Editing a nanobody against ribonuclease T2

The starting design was a 116-residue nanobody modelled against ribonuclease T2 from Hyphomicrobiales, with all three CDR loops touching the enzyme. Every structure and binding outcome here was computed, and none was measured. Numbering is sequential along each chain, without an antibody scheme.

Target: MRGSGRRPRLAGRGAALAALTALGLFLGTGSASAAGPERGARPGSFDFYVLALSWSPGFCALSDKADEREQCRDGAELGFVVHGLWPQRERGYPTDCAGMPRNPSRAAVAQAAGLFPDEGLARYQWRKHGTCSGKSPSDYFADVKRARDMVTIPPQLQDTAADQSFTPIDLERAFVAVNKGLRTDMMSVVCRRGVLQEVRICLSKDLRGFVSCPEIDRSGCRFGDLKVKAPR

Starting nanobody: EVQLQASGGGLVQAGGSLRLSCAASRSLSRFLLAGWYRQAPGKQRELVASISRSGLTDYPDSVKGRFAISRDNAENTVYLQMNSLKPEDTAVYYCNTQKSWNRQFWGQGTQVTVSS

From CDR1, Arg30 formed a salt bridge with target Glu77, while Leu32 and Leu33 rested on target Leu78, Ala113 and Gly114. From CDR2, Leu56 lay against a helical surface. From CDR3, Trp101 sat among mostly hydrophobic target residues, and Arg103 paired with target Asp159. Each variant was compared with the reference, the best design up to then.

1. Following S52K, the nanobody was predicted to bind far less tightly. Ser52 in CDR2 had only grazed target Ala113 and Glu119, and the lysine variant had no reliable pose. Lysine might have paired with the glutamate, but there was probably no room for so long a side chain.

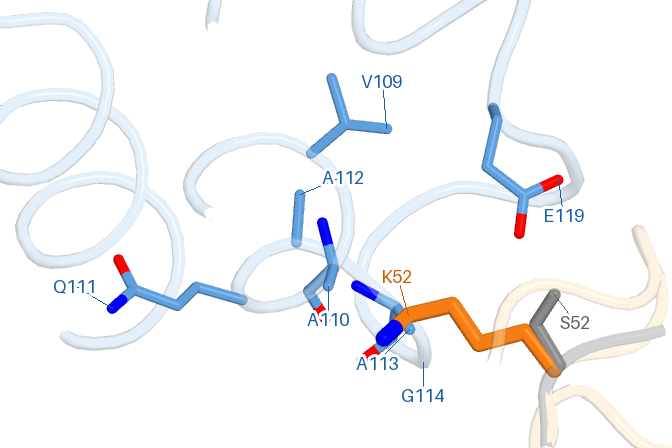
S52K laid onto the earlier pose near target Ala113 and Glu119, with the old side chain gray, the new one orange and target residues blue. The close-ups each come from a single predicted structure, whose polar contacts are dashed; the text goes by what most predictions agree on, which may be fewer bonds.

2. The model indicated that R103W weakened the interface. Tryptophan could not reproduce the salt bridge from CDR3 Arg103 to target Asp159, and the placement became uncertain. Charge seemed more useful here than aromatic bulk.

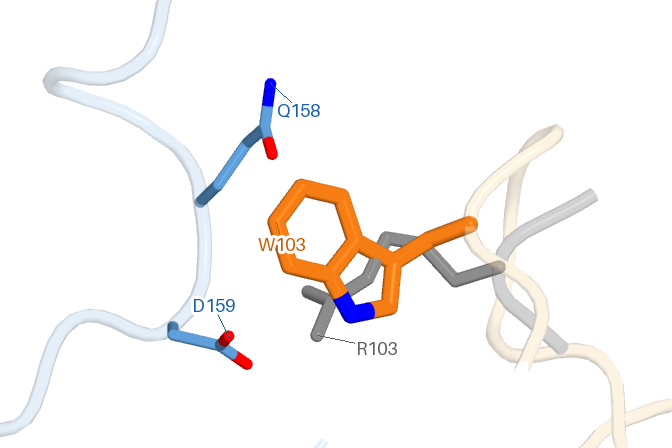
R103W beside target Gln158 and Asp159.

3. Following R30T, S54G and N102F, the modelled complex was about equally stable. Thr30 gave up the salt bridge to target Glu77 but contacted Gly75 and hydrogen-bonded to the Ala76 backbone. Gly54 lost serine's hydrogen bond to target Glu119, and binder Leu32 and Leu56 shed some packing. Where Asn102 had only brushed target Arg148, phenylalanine lay against Phe80, Ile153 and Gln158. Gains and losses may have cancelled, and the reference stayed.

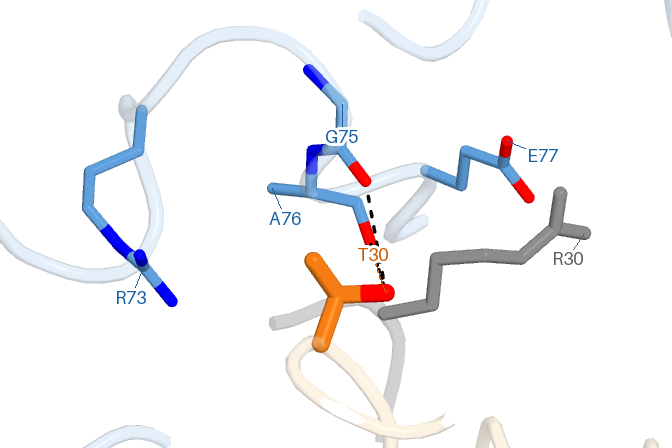
R30T beside target Gly75, Ala76 and Glu77.

4. The variant with L33V and D58L behaved in the prediction much like the reference, and was not kept. The shorter Val33 lost leucine's contact with target Ala113 and only skimmed Gly114. Leu58 in CDR2 touched target Ala110 as aspartate had, suggesting that this contact did not need a charge.

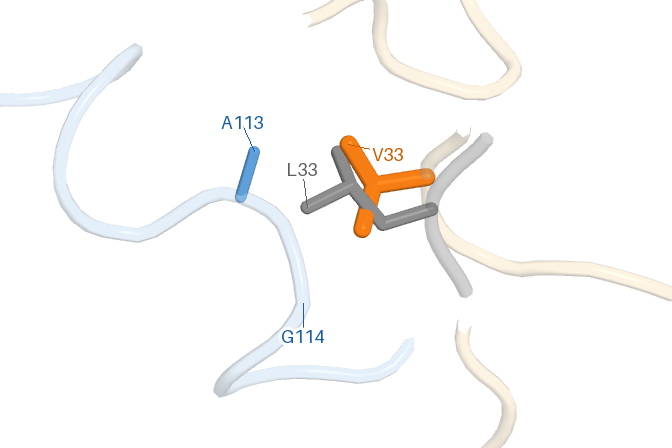
L33V beside target Ala113 and Gly114.

5. With L56V applied, predicted binding was reduced. Leu56 had spanned target Arg106, Val109, Ala110 and Glu119, and valine gave no dependable pose. It is also hydrophobic, but being shorter and branched near the backbone, it probably could not cover this helical patch.

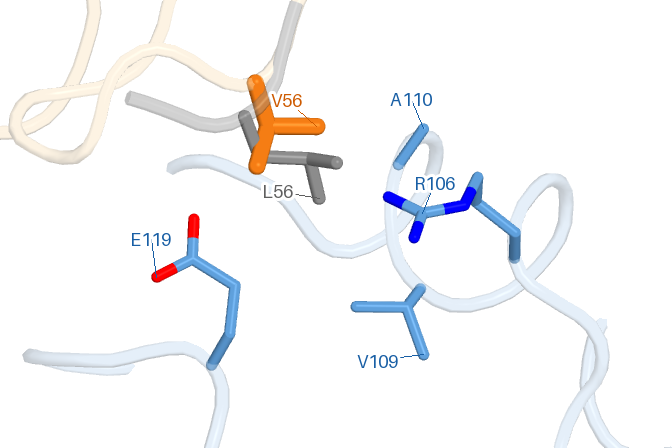
L56V against target Arg106, Val109, Ala110 and Glu119.

6. Under W101T, computed binding was much worse. The tryptophan had nestled among target Leu53, Phe80, Val81, Val82, Arg148, Val151 and Ile153, and hydrogen-bonded to the Val151 backbone. Threonine could hardly fill that space, and the model no longer settled on a pose, as expected if the indole was an anchor.

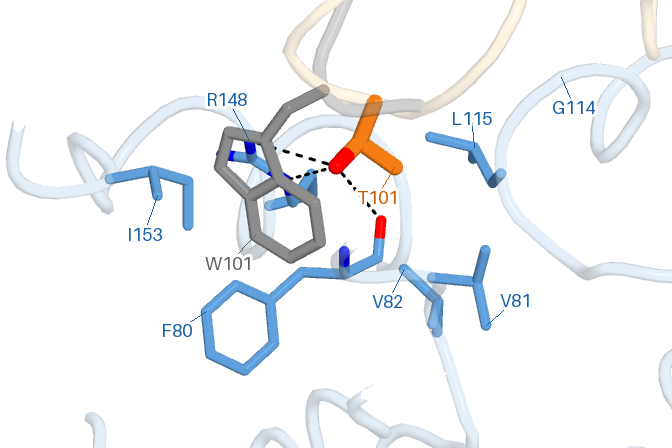
W101T among target Phe80, Val81, Val82, Arg148 and Ile153.

7. Following S29Y, L32V and S54Y, the nanobody was expected to bind much less tightly, with no trustworthy placement. Ser29 had skirted target Gly75 and Ala76, Leu32 had packed against Leu78 and Gly114, and Ser54 had bonded to Glu119. Crowding by either tyrosine or lost leucine packing could have been responsible.

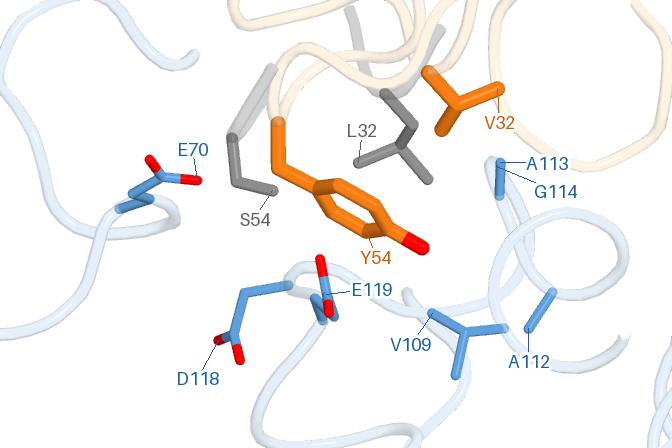
S54Y and L32V near target Glu70, Gly114 and Glu119.

8. The model indicated that L56R greatly weakened the interface, leaving the pose unresolved. Arginine would have brought positive charge near target Arg106 and replaced nonpolar contact with Val109 and Ala110. Taken with the valine result, this suggested that the patch needed both leucine's shape and its hydrophobicity.

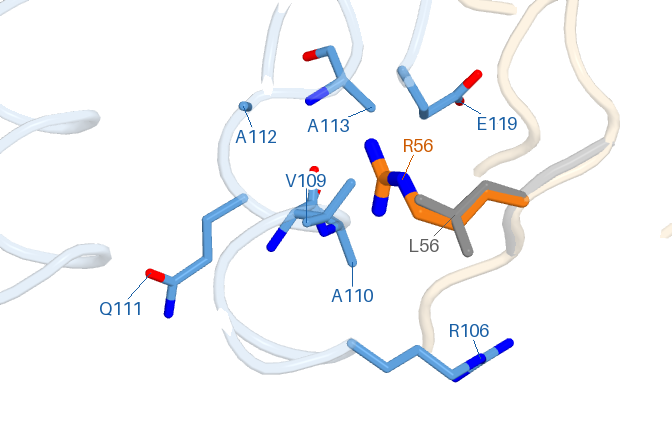
L56R laid onto the earlier pose near target Arg106, Val109, Ala110 and Glu119.

9. Following S29Q, R30Y and K99Y, the predicted complex was far less stable and had no clear geometry. All three positions faced the target's Gly75 to Glu77 loop, where Arg30 had made its salt bridge and Lys99 had bonded to the Glu77 backbone. Losing both positive charges while adding bulk may have been too much, though no single edit could be blamed.

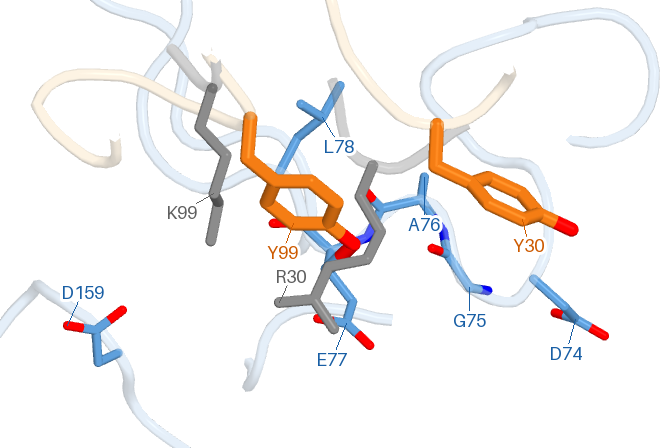
R30Y and K99Y beside target Ala76, Glu77 and Leu78.

10. Variant R30V behaved as an improved binder in the model and became the reference. Valine still packed against target Glu77, without the salt bridge. Binder Asn102 gained contact with target Arg148, while binder Arg53 and Lys99 lost hydrogen bonds to the backbones of target Glu70 and Glu77. These contacts did not readily explain the gain, but the Arg30 charge was evidently dispensable.

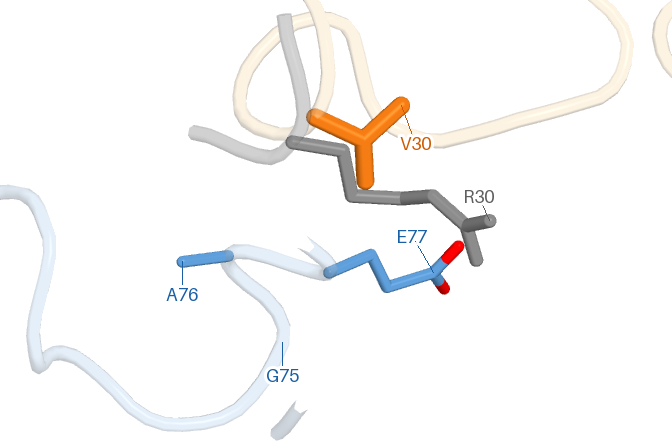
R30V beside target Gly75, Ala76 and Glu77.

11. With V30T and L32G applied, predicted binding was sharply reduced and the pose was doubtful. Val30 had touched target Glu77, and threonine is similar in size and had been tolerated in variant 3. Suspicion therefore fell on Gly32, which removed the side chain lying on target Leu78 and Gly114 and may have loosened CDR1.

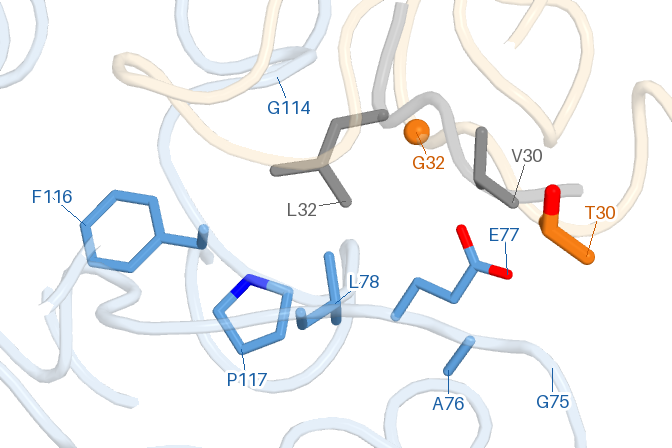
L32G and V30T near target Glu77, Leu78 and Gly114.

12. Under R26W and S29H, modelled binding was far worse, with no convincing pose. In the reference, CDR1 Arg26 formed a salt bridge with target Glu77, and Ser29 lightly touched Gly75 and Ala76. Losing that charge, or pressing larger rings against the loop, could account for the drop.

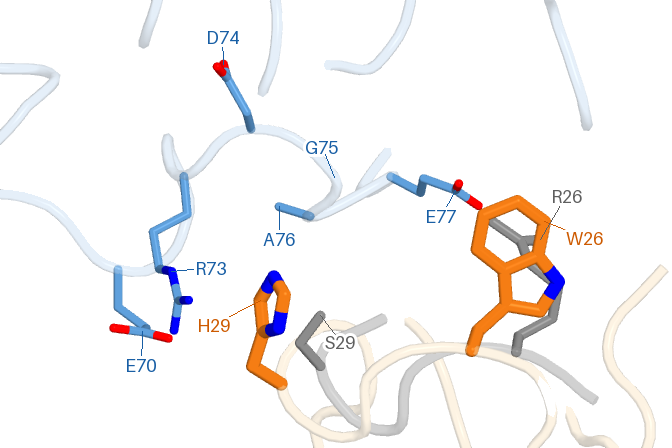
S29H and R26W near target Gly75, Ala76 and Glu77.

13. Following K99R, N102L and R103E, the nanobody was predicted to bind far less tightly and could not be placed reliably. Lys99 had been only loosely touching target Glu77, and Asn102 had rested on Arg148. Glu103 was the likeliest cause, since it turned the salt bridge with target Asp159 into a potential repulsion, but it was not tested alone.

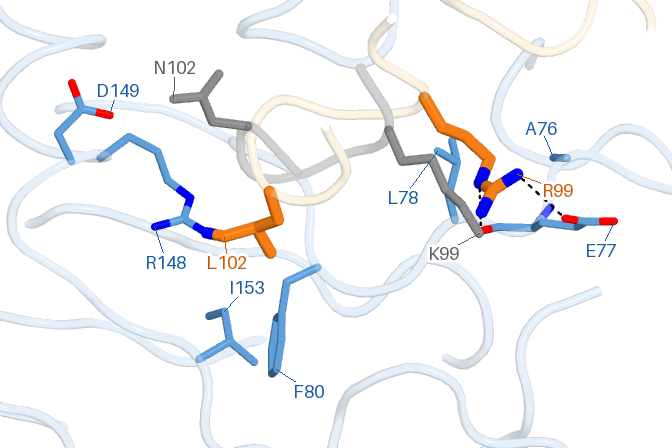
K99R and N102L near target Glu77, Phe80 and Arg148.

14. The model indicated that V30R, L32R and D58N weakened the interface severely, with no well-defined pose. Arg30 merely restored the starting residue beside target Glu77, and Asn58 was a modest change at Ala110. Arg32 was the stronger suspect, placing a long, charged side chain where leucine had met target Leu78 and Gly114.

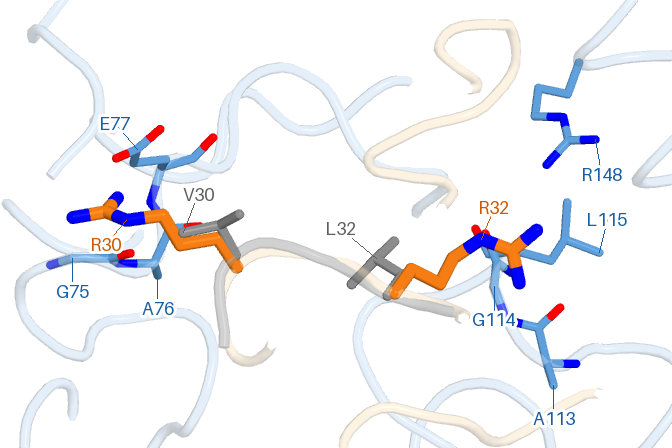
L32R and V30R laid onto the earlier pose near target Glu77 and Gly114.

15. Following S52R and N102D, the computed complex was much less stable and its arrangement uncertain. In this reference Ser52 hydrogen-bonded to target Glu119, and Asn102 contacted Arg148. Both edits offered complementary charges, yet arginine, like lysine earlier, was probably too large for position 52. The aspartate's share could not be separated.

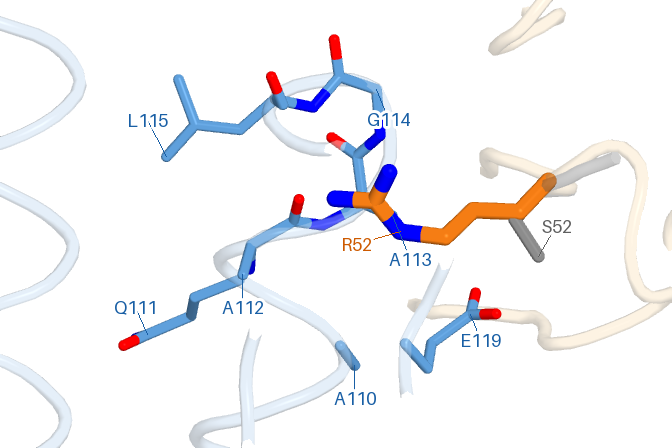
S52R laid onto the earlier pose near target Ala113, Gly114 and Glu119.

16. The variant with L33M and S100D behaved as a better predicted binder, and both edits were carried forward. Met33 kept leucine's contact with target Gly114 but not Ala113. Ser100 had hydrogen-bonded to the target's Phe80 backbone, whereas Asp100 bonded to that of Gly79 and packed against Leu78 and Gly79. Binder Gln98 also gained a backbone bond to target Gly114, and Lys99 regained its bond to Glu77. Better engagement of the target's exposed backbone may explain the gain.

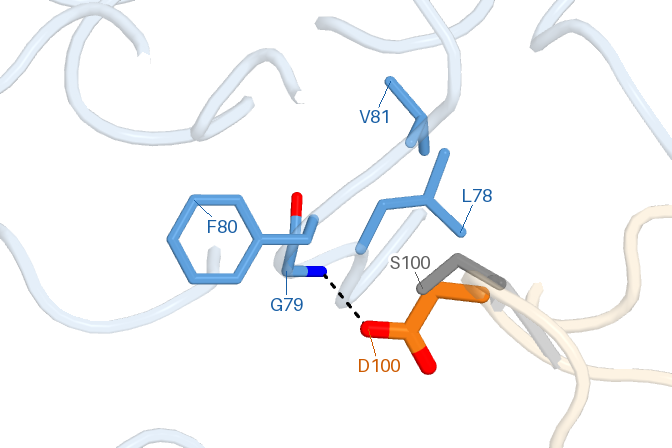
S100D beside target Leu78, Gly79 and Phe80.

17. With V30Y, M33L and N102G applied, predicted binding was enhanced, and this became the reference. Tyr30 packed against target Glu77 as valine had, and the restored Leu33 returned to Ala113. Gly102 lost asparagine's hydrogen bond to target Asp149 and most contact with Arg148. Binder Arg53 and Lys99 gained bonds to the backbones of target Glu70 and Ala76, while Gln98 left Gly114 and Trp101 lost a backbone bond to Phe80. Glycine may have let CDR3 settle differently, but no edit was isolated.

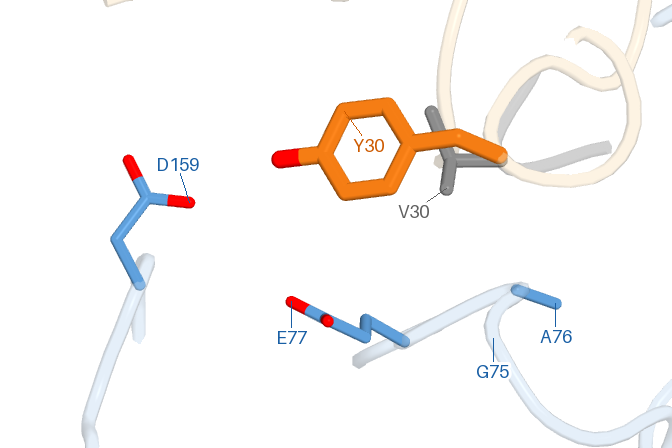
V30Y beside target Gly75, Ala76 and Glu77.

Variant 17 was the best overall. It differed from the start by R30Y, S100D and N102G, had a confidently modelled interface and was predicted to bind far better.

Final nanobody: EVQLQASGGGLVQAGGSLRLSCAASRSLSYFLLAGWYRQAPGKQRELVASISRSGLTDYPDSVKGRFAISRDNAENTVYLQMNSLKPEDTAVYYCNTQKDWGRQFWGQGTQVTVSS

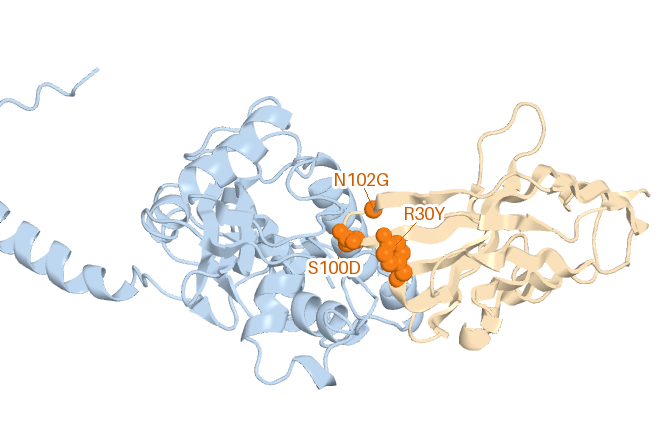
The final complex, with the target pale blue, the binder pale orange and side chains that differ from the start as orange spheres.

For this target, the predictions favored a large aromatic anchor, Trp101, in the hydrophobic site around target Phe80, Val82 and Ile153, with Leu56 on the helical patch and Arg103 opposite target Asp159. They also supported keeping Leu32 on target Leu78 and Gly114, Arg26 and Lys99 at the Glu77 loop, and a small residue at position 29, although these were only changed in combination. Binder position 30 did well with uncharged packing, Asp100 suited the target backbone at Gly79, and positions 33, 58 and 102 accepted some variety. The things to avoid were shrinking Trp101, shortening or charging Leu56, removing the positive charge at 103, and replacing the small Ser52 with a long basic side chain, even with a target glutamate nearby.